Binding the tyrosine patch of NuoE

A tyrosine on a helix, with a second tyrosine right beside it, marks this site on NADH-quinone oxidoreductase subunit NuoE from Bacteroidales. Each offers a ring to pack against and a hydroxyl for hydrogen bonding.

Target sequence: MEVEKILSEFPKSKDYLLEILHEIQNKNPNSYIPPEVVQKVAKHLNIKKAQVYGVIGYYSMFSDKPRGKYVIRICASPVCSMMGAENLIEYLEKKLNVKVGETTPDELFTLETSECLGNCAAAPAMMVNLDMYGNLTPGMVDNILKQYSQNK

Starting minibinder, 75 residues: SRERRIRRFLARYRRSRDYRRALRAVLKAARGDPLSEEERRAANRMIEEINRAVGPPNGEPIEQAHMIMLEHAKR

Folding the sequences together gives this model.
Amino acid sequence: MEVEKILSEFPKSKDYLLEILHEIQNKNPNSYIPPEVVQKVAKHLNIKKAQVYGVIGYYSMFSDKPRGKYVIRICASPVCSMMGAENLIEYLEKKLNVKVGETTPDELFTLETSECLGNCAAAPAMMVNLDMYGNLTPGMVDNILKQYSQNK
Amino acid sequence: SRERRIRRFLARYRRSRDYRRALRAVLKAARGDPLSEEERRAANRMIEEINRAVGPPNGEPIEQAHMIMLEHAKR
Repeated sequence: MEVEKILSEFPKSKDYLLEILHEIQNKNPNSYIPPEVVQKVAKHLNIKKAQVYGVIGYYSMFSDKPRGKYVIRICASPVCSMMGAENLIEYLEKKLNVKVGETTPDELFTLETSECLGNCAAAPAMMVNLDMYGNLTPGMVDNILKQYSQNK
Repeated sequence: SRERRIRRFLARYRRSRDYRRALRAVLKAARGDPLSEEERRAANRMIEEINRAVGPPNGEPIEQAHMIMLEHAKR
């Protein structure tokens, strides 16, 4: 999908910046907003690149780096930390051989932390893309990851 | 759907002082304009109240609530 086509679907106003970036990222095969796209958006709206990056930085769903097919987000809220989120994070880092913020070499998984996912009663919790998982044990995590690996 | 429930919540809340403050903050954030700490808290409080009233995001990102608020305000 060409970025210019997406831009033509919206008024030339910074009031639509969030909606434009959302559409661009949703249609990007690596679920991110490349630097050249940031430049095109800024030029199209007659705003500074810093304003575009301001939106990308404010909304945790946006990324300026390529991500894997499946984005794992673990709740790092204080409640989830008390329920063992740190152990889950460490387990996933070892299992996937990546650090938080990194993508596996096969581009299948990206590991991220997030603010409260809204499932604190079922901590430790994570999301894989839009799928929510709670009351997680290492064995459950293994099965979940296996399921996504088989769907690649 | 959660989106439909958010719209109902906003319809009841849209005349409040808290909603107007949150909407101004959301407009600034969505434009990439800097937010004061008070503005950030107002936007975050509105998201927390939405989550309390209609349940947490079931995988849906925080910007979905902001996009619904922006859409609602344009009408």

All structures here are computed, and each effect on binding comes from a calculation, not a measurement. At the start, binder A29, L35 and H66 gather around target Y58, with H66 also reaching target Y59. Each trial mutates the reference, the best binder so far, and its mutations carry forward only if predicted affinity rises.

Trial 1, G32->S, is predicted to impair binding. This loop glycine lies lightly against target L17, Q51 and V55, and the serine variant cannot be placed confidently. There may be little room for a side chain.

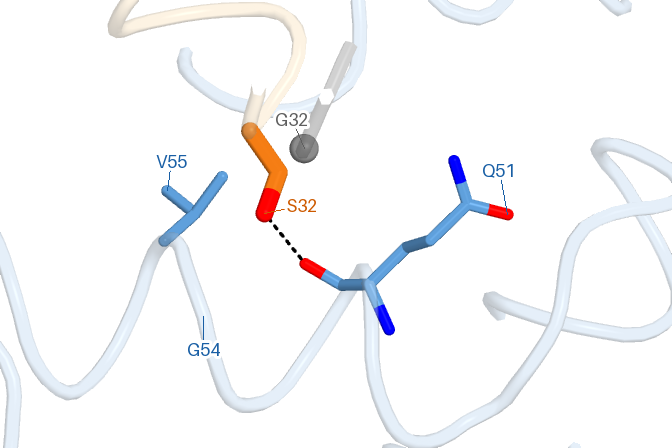
G32->S, with the old residue in gray, the new in orange and target Q51, G54 and V55 in blue. Only one of the repeated predictions is pictured each time, with dashes for its possible hydrogen bonds; the text goes by what most predictions agree on, which may be fewer bonds.

Trial 2 combines P56->I, P61->Y and I62->V, and predicted affinity is lower. The two loop prolines rest on target G118 and M61 in the reference. Replacing them may loosen the loop, but the variant's position is uncertain.

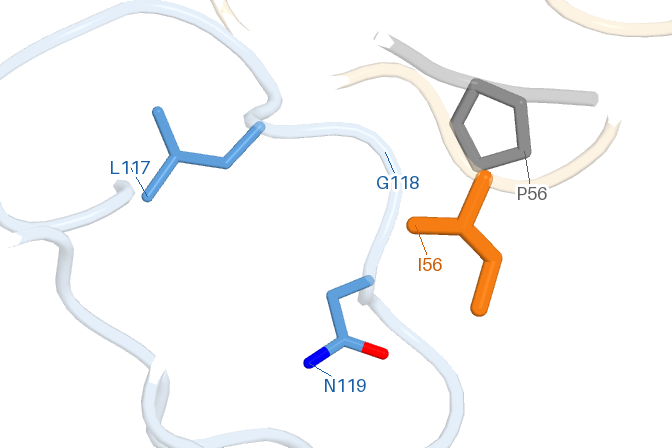
P56->I, overlaid on the reference pose, near target L117, G118 and N119.

In trial 3, P56->G, G59->R and P61->S are predicted to be harmful. The same prolines go, and a long side chain arrives near target M127 and L130. No reliable pose shows which change matters.

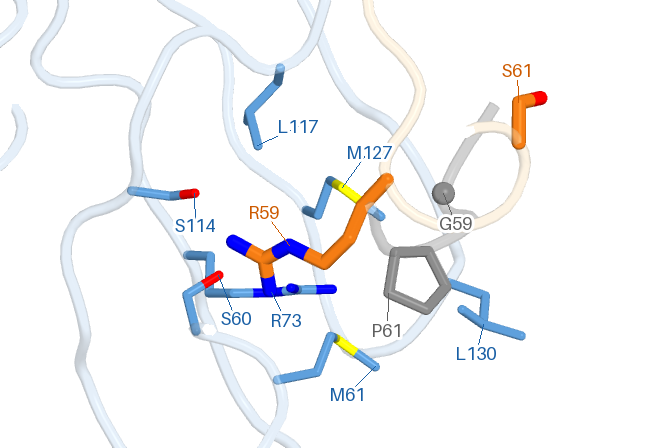
G59->R and P61->S, overlaid on the reference pose, near target M61, M127 and L130.

Trial 4 makes H66->T, and predicted affinity is lower. The histidine, on helix 4, touches both target tyrosines and hydrogen-bonds to Y59. Threonine is probably too short to do the same, though its contacts are unresolved.

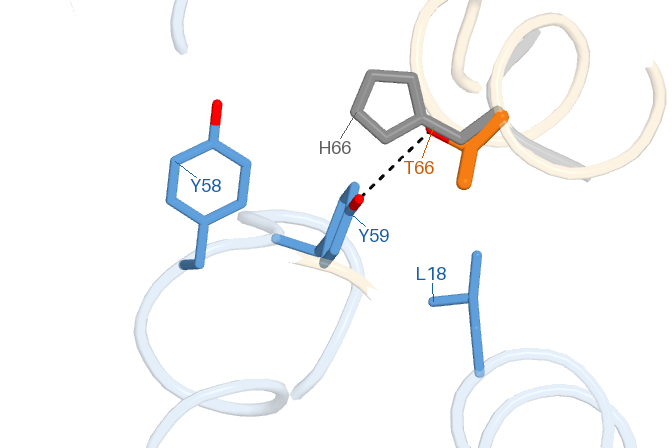
H66->T beside target L18, Y58 and Y59.

Trial 5, D33->E with G59->R, is predicted to impair binding severely. Binder D33 forms a salt bridge with target K14 and a hydrogen bond with target Q51. The variant has no dependable pose, and neither mutation can be blamed alone.

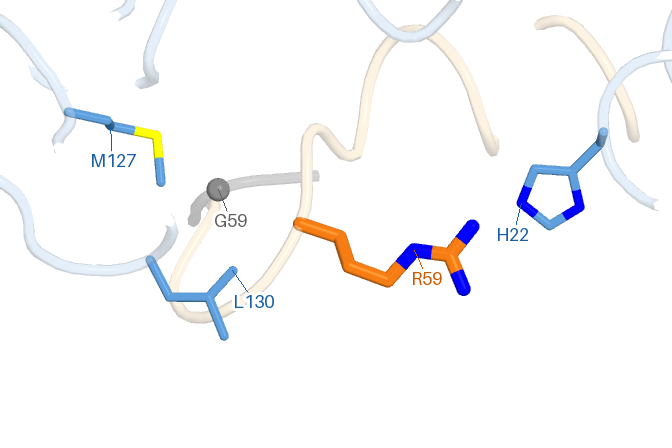
G59->R with target H22, M127 and L130.

With R40->L, P57->Y and M67->N in trial 6, predicted affinity is much lower. Of the three original residues, only M67 packs substantially, against target L18, E19 and H22. A short, polar asparagine may cover that patch poorly, but the new arrangement is uncertain.

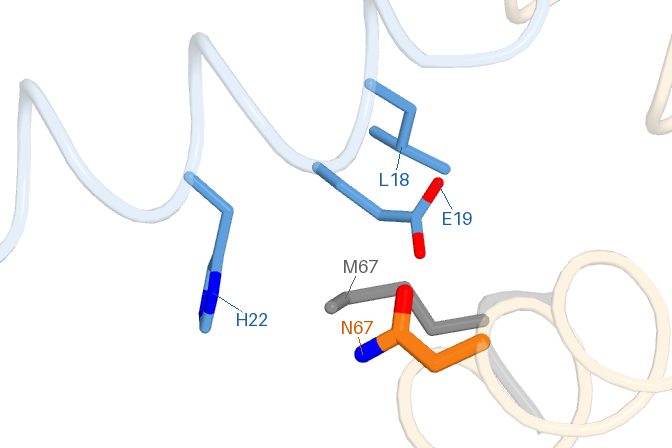
M67->N, overlaid on the reference pose, at target L18, E19 and H22.

Trial 7, K74->R, is predicted to improve binding and becomes the reference. Like lysine, this helix 4 arginine lies against target Y16 and pairs with target E19. It adds a hydrogen bond to the backbone of target D15, plausibly because its guanidinium group can serve several acceptors at once.

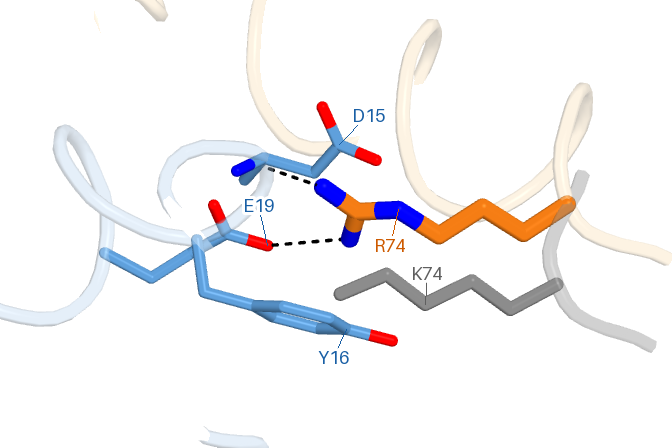
K74->R with target D15, Y16 and E19.

Trial 8 brings R31->G, E60->L and P61->S, which together are predicted to be helpful and are kept. Position 31 loses its contacts with target K14 and D15 but retains a backbone hydrogen bond to target Q51. Binder L60 only brushes the target, while S61 settles on target M127. Elsewhere, binder N51 bonds to the backbone of target G118, and binder E63 gains a salt bridge with target R73. Such gains may outweigh the losses.

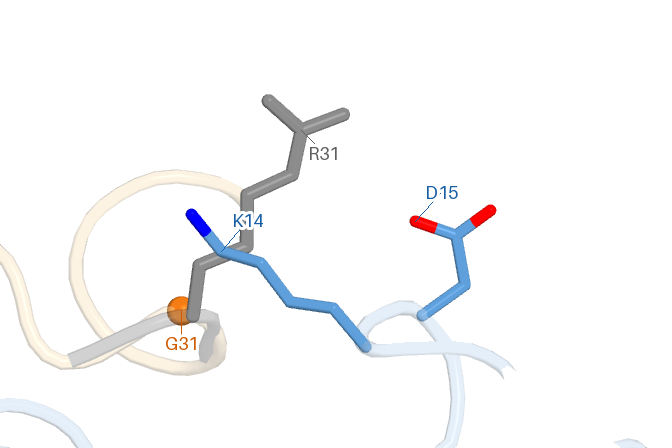
R31->G beside target K14 and D15.

In trial 9, G31->A, R40->V and M67->H are predicted to be very harmful. The methionine on target L18, E19 and H22 is again replaced, here by a rigid, polar ring. That is a plausible cause, but no trustworthy pose confirms it.

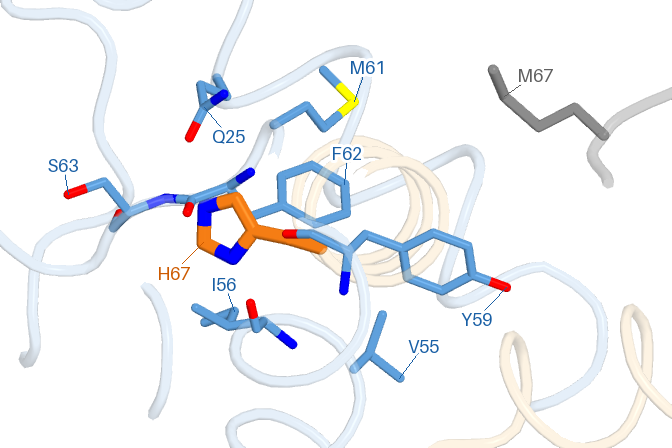
M67->H, overlaid on the reference pose, with target residues including V55, Y59 and M61.

Trial 10 makes A29->Q, E63->M and M67->L, and predicted affinity is far lower. Three contacts are disturbed at once: alanine against the target tyrosines, glutamate paired with target R73, and the methionine patch. The variant cannot be positioned reliably, and any of the three could contribute.

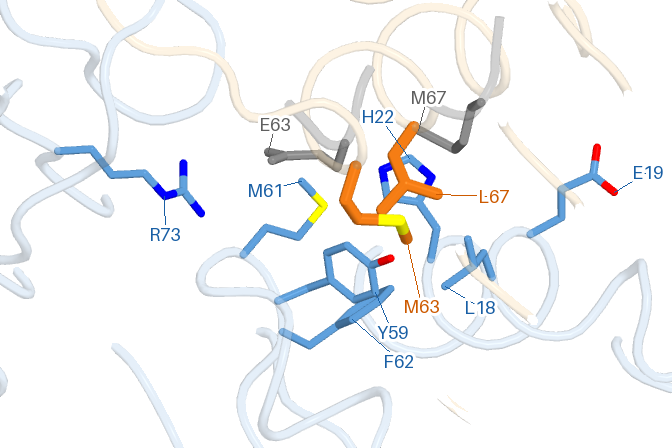
E63->M and M67->L with target L18, H22, Y59, M61 and R73.

Trial 11 makes G31->R, I47->H and S61->P, and predicted affinity is higher, giving a new reference. Binder R31 regains its salt bridge with target D15, despite the like charge of target K14 nearby. Binder H47 just reaches target C116, P61 keeps the contact with target M127, and binder A30 gains a backbone hydrogen bond with target L18. Two of these mutations are reversions, so the net gain over trial 7 belongs jointly to E60->L and I47->H, although their faint contacts do not explain it.

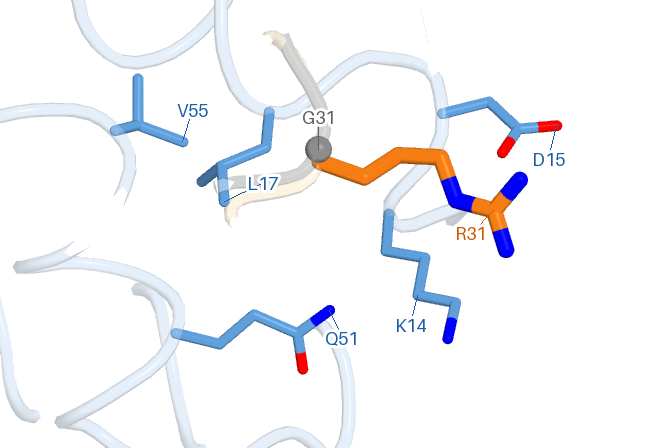
G31->R with target K14, D15 and Q51.

Trial 12, L27->Y with L60->G, is predicted to impair binding greatly. Binder L27 leans on target D15, whereas the tyrosine finds no stable partner. The binder shifts, and its loop prolines leave target A121 and M127, perhaps because glycine makes the loop more flexible.

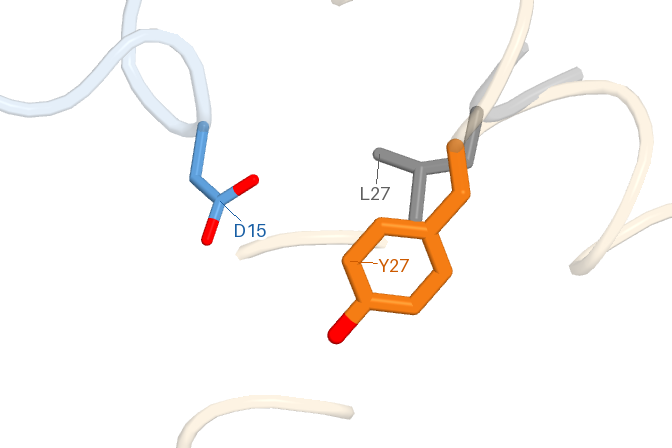
L27->Y beside target D15.

In trial 13, N44->L is predicted to be harmful. Both side chains on helix 3 merely graze target Y58, and binder L35 even gains packing on that ring. The contacts leave this result unexplained.

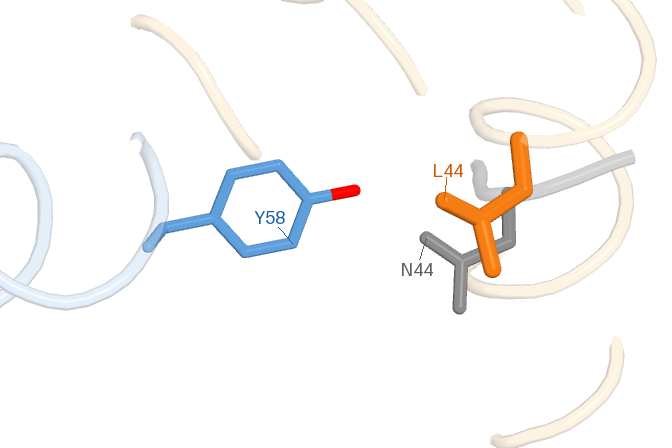
N44->L beside target Y58.

Trial 14 pairs D33->E with P57->A and is predicted to improve binding, so both carry forward. Position 33 trades a hydrogen bond to target Q51 for a salt bridge with target K14, which may suit glutamate's longer reach. Position 57 stays at the fringe of target N119 and A122, and binder L35 returns to target Y58. Neither mutation is isolated, but the result suggests that D33->E alone does not explain trial 5.

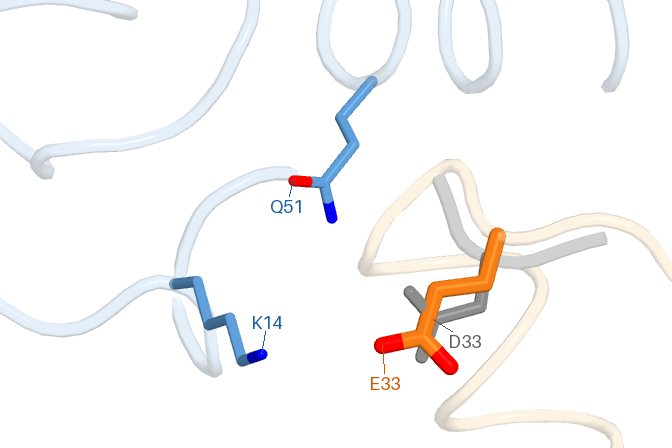
D33->E with target K14 and Q51.

With A43->V, G59->R and I62->A in trial 15, predicted affinity is much lower. In the reference, binder G59 makes a backbone-to-backbone hydrogen bond with target G118, while arginine only rests against it. Alanine at 62 gives up most of isoleucine's contact with target Y59, and binder N44 loses a hydrogen bond to target Y58. The cost may be shared between loop and tyrosine contacts.

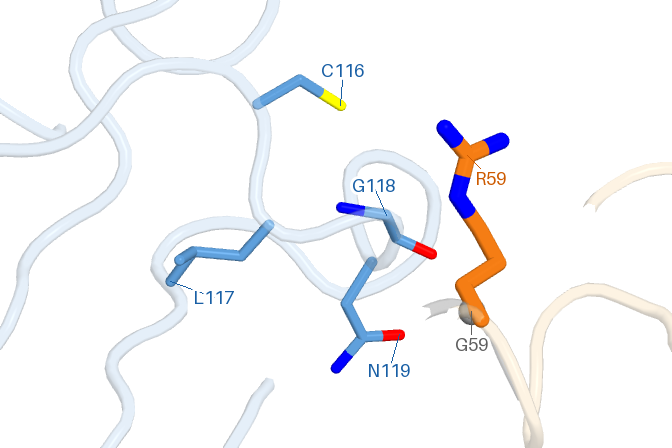
G59->R along target C116, L117, G118 and N119.

Trial 16, R31->K with M67->R, is predicted to be very harmful. Lysine keeps the salt bridge to target D15 but stops packing against target K14, and the new arginine touches target L18 and H22 but not E19. The binder moves, losing its hydrogen bonds to target Y58 and G118.

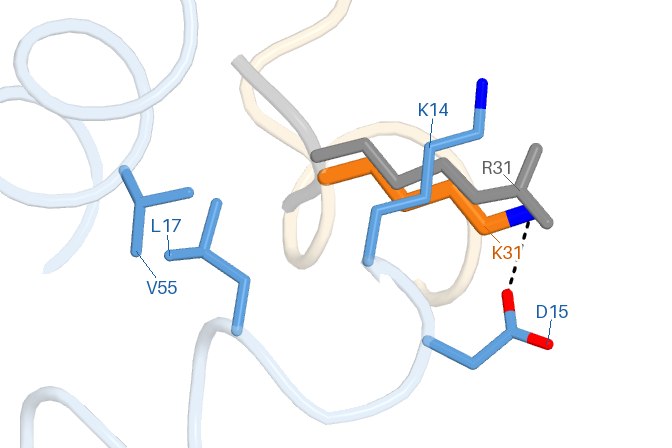
R31->K with target K14, D15, L17 and V55.

Trial 17 makes M67->R alone, and predicted affinity is far lower. Arginine touches target L18, E19 and H22 as methionine does, yet the binder shifts and the same two hydrogen bonds break. This mutation thus suffices for a large loss, probably because a bulky charged tip cannot sit where methionine does.

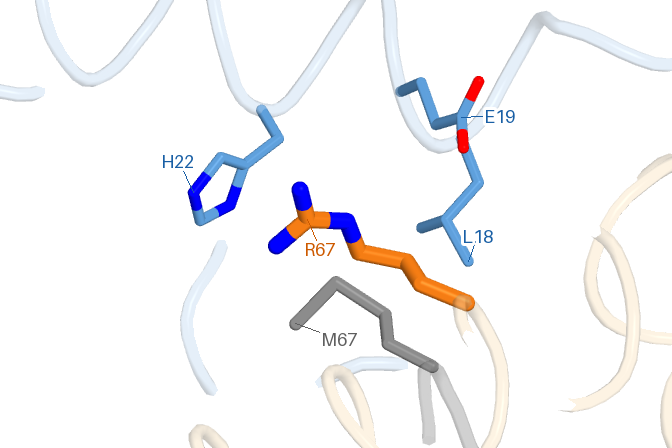
M67->R at target L18, E19 and H22.

In trial 18, G32->V is predicted to impair binding severely. The glycine skims target A50, Q51, G54 and V55, and the variant yields no convincing pose. Together with the serine result, this suggests a gap too narrow for a side chain.

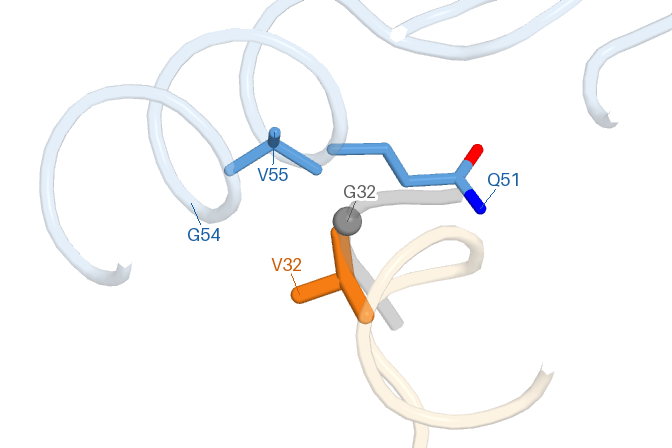
G32->V facing target Q51, G54 and V55.

Trial 19, R31->Y, is predicted to be very harmful. Tyrosine still touches target K14, but a hydrogen bond replaces the salt bridge to target D15. The binder shifts, A30 leaves target L18, and the hydrogen bonds to target Y58 and G118 disappear. Since glycine is tolerated here in trial 8, the rigid ring may matter more than the lost charge.

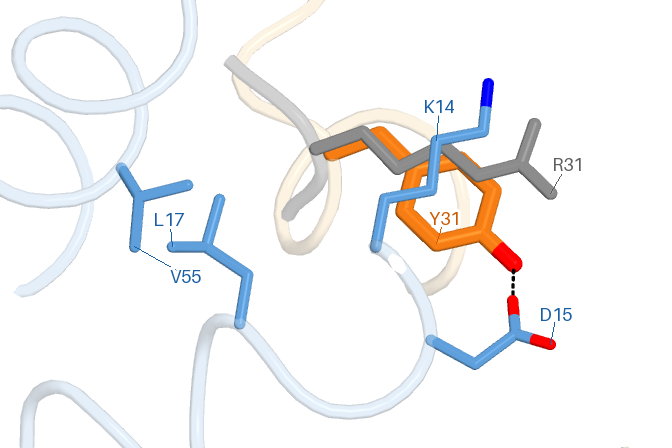
R31->Y with target K14, D15, L17 and V55.

The best design overall is that of trial 14, which differs from the start by D33->E, I47->H, P57->A, E60->L and K74->R. Its predicted affinity is much higher than the start's, and its interface is modelled with confidence.

Final sequence: SRERRIRRFLARYRRSRDYRRALRAVLKAARGEPLSEEERRAANRMHEEINRAVGPANGLPIEQAHMIMLEHARR

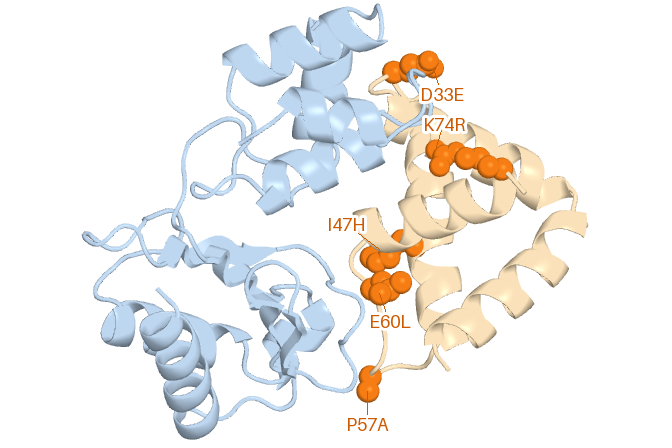
The final complex, with the target pale blue, the binder pale orange and side chains that differ from the start as orange spheres.

The predictions favor a binder that surrounds target Y58 and Y59, with packing from A29, L35, R40 and I62 and hydrogen bonds from N44 and H66. Around this center they favor complementary charges: binder R31 with target D15, E33 with target K14, E63 with target R73, and R74 with target E19. Of the retained mutations, only K74->R is predicted to help in a trial of its own.

They also favor a flexible, uncharged methionine at binder position 67 and glycine at 32. On evidence from combined mutations only, they favor glycine at 59 and prolines at 56 and 61 in the loop beside target G118. The changes to avoid are a side chain at 32, arginine at 67, threonine at 66, leucine at 44 and a bulky ring at 31. Keeping local contacts is not enough if the new side chain moves the binder and breaks hydrogen bonds elsewhere.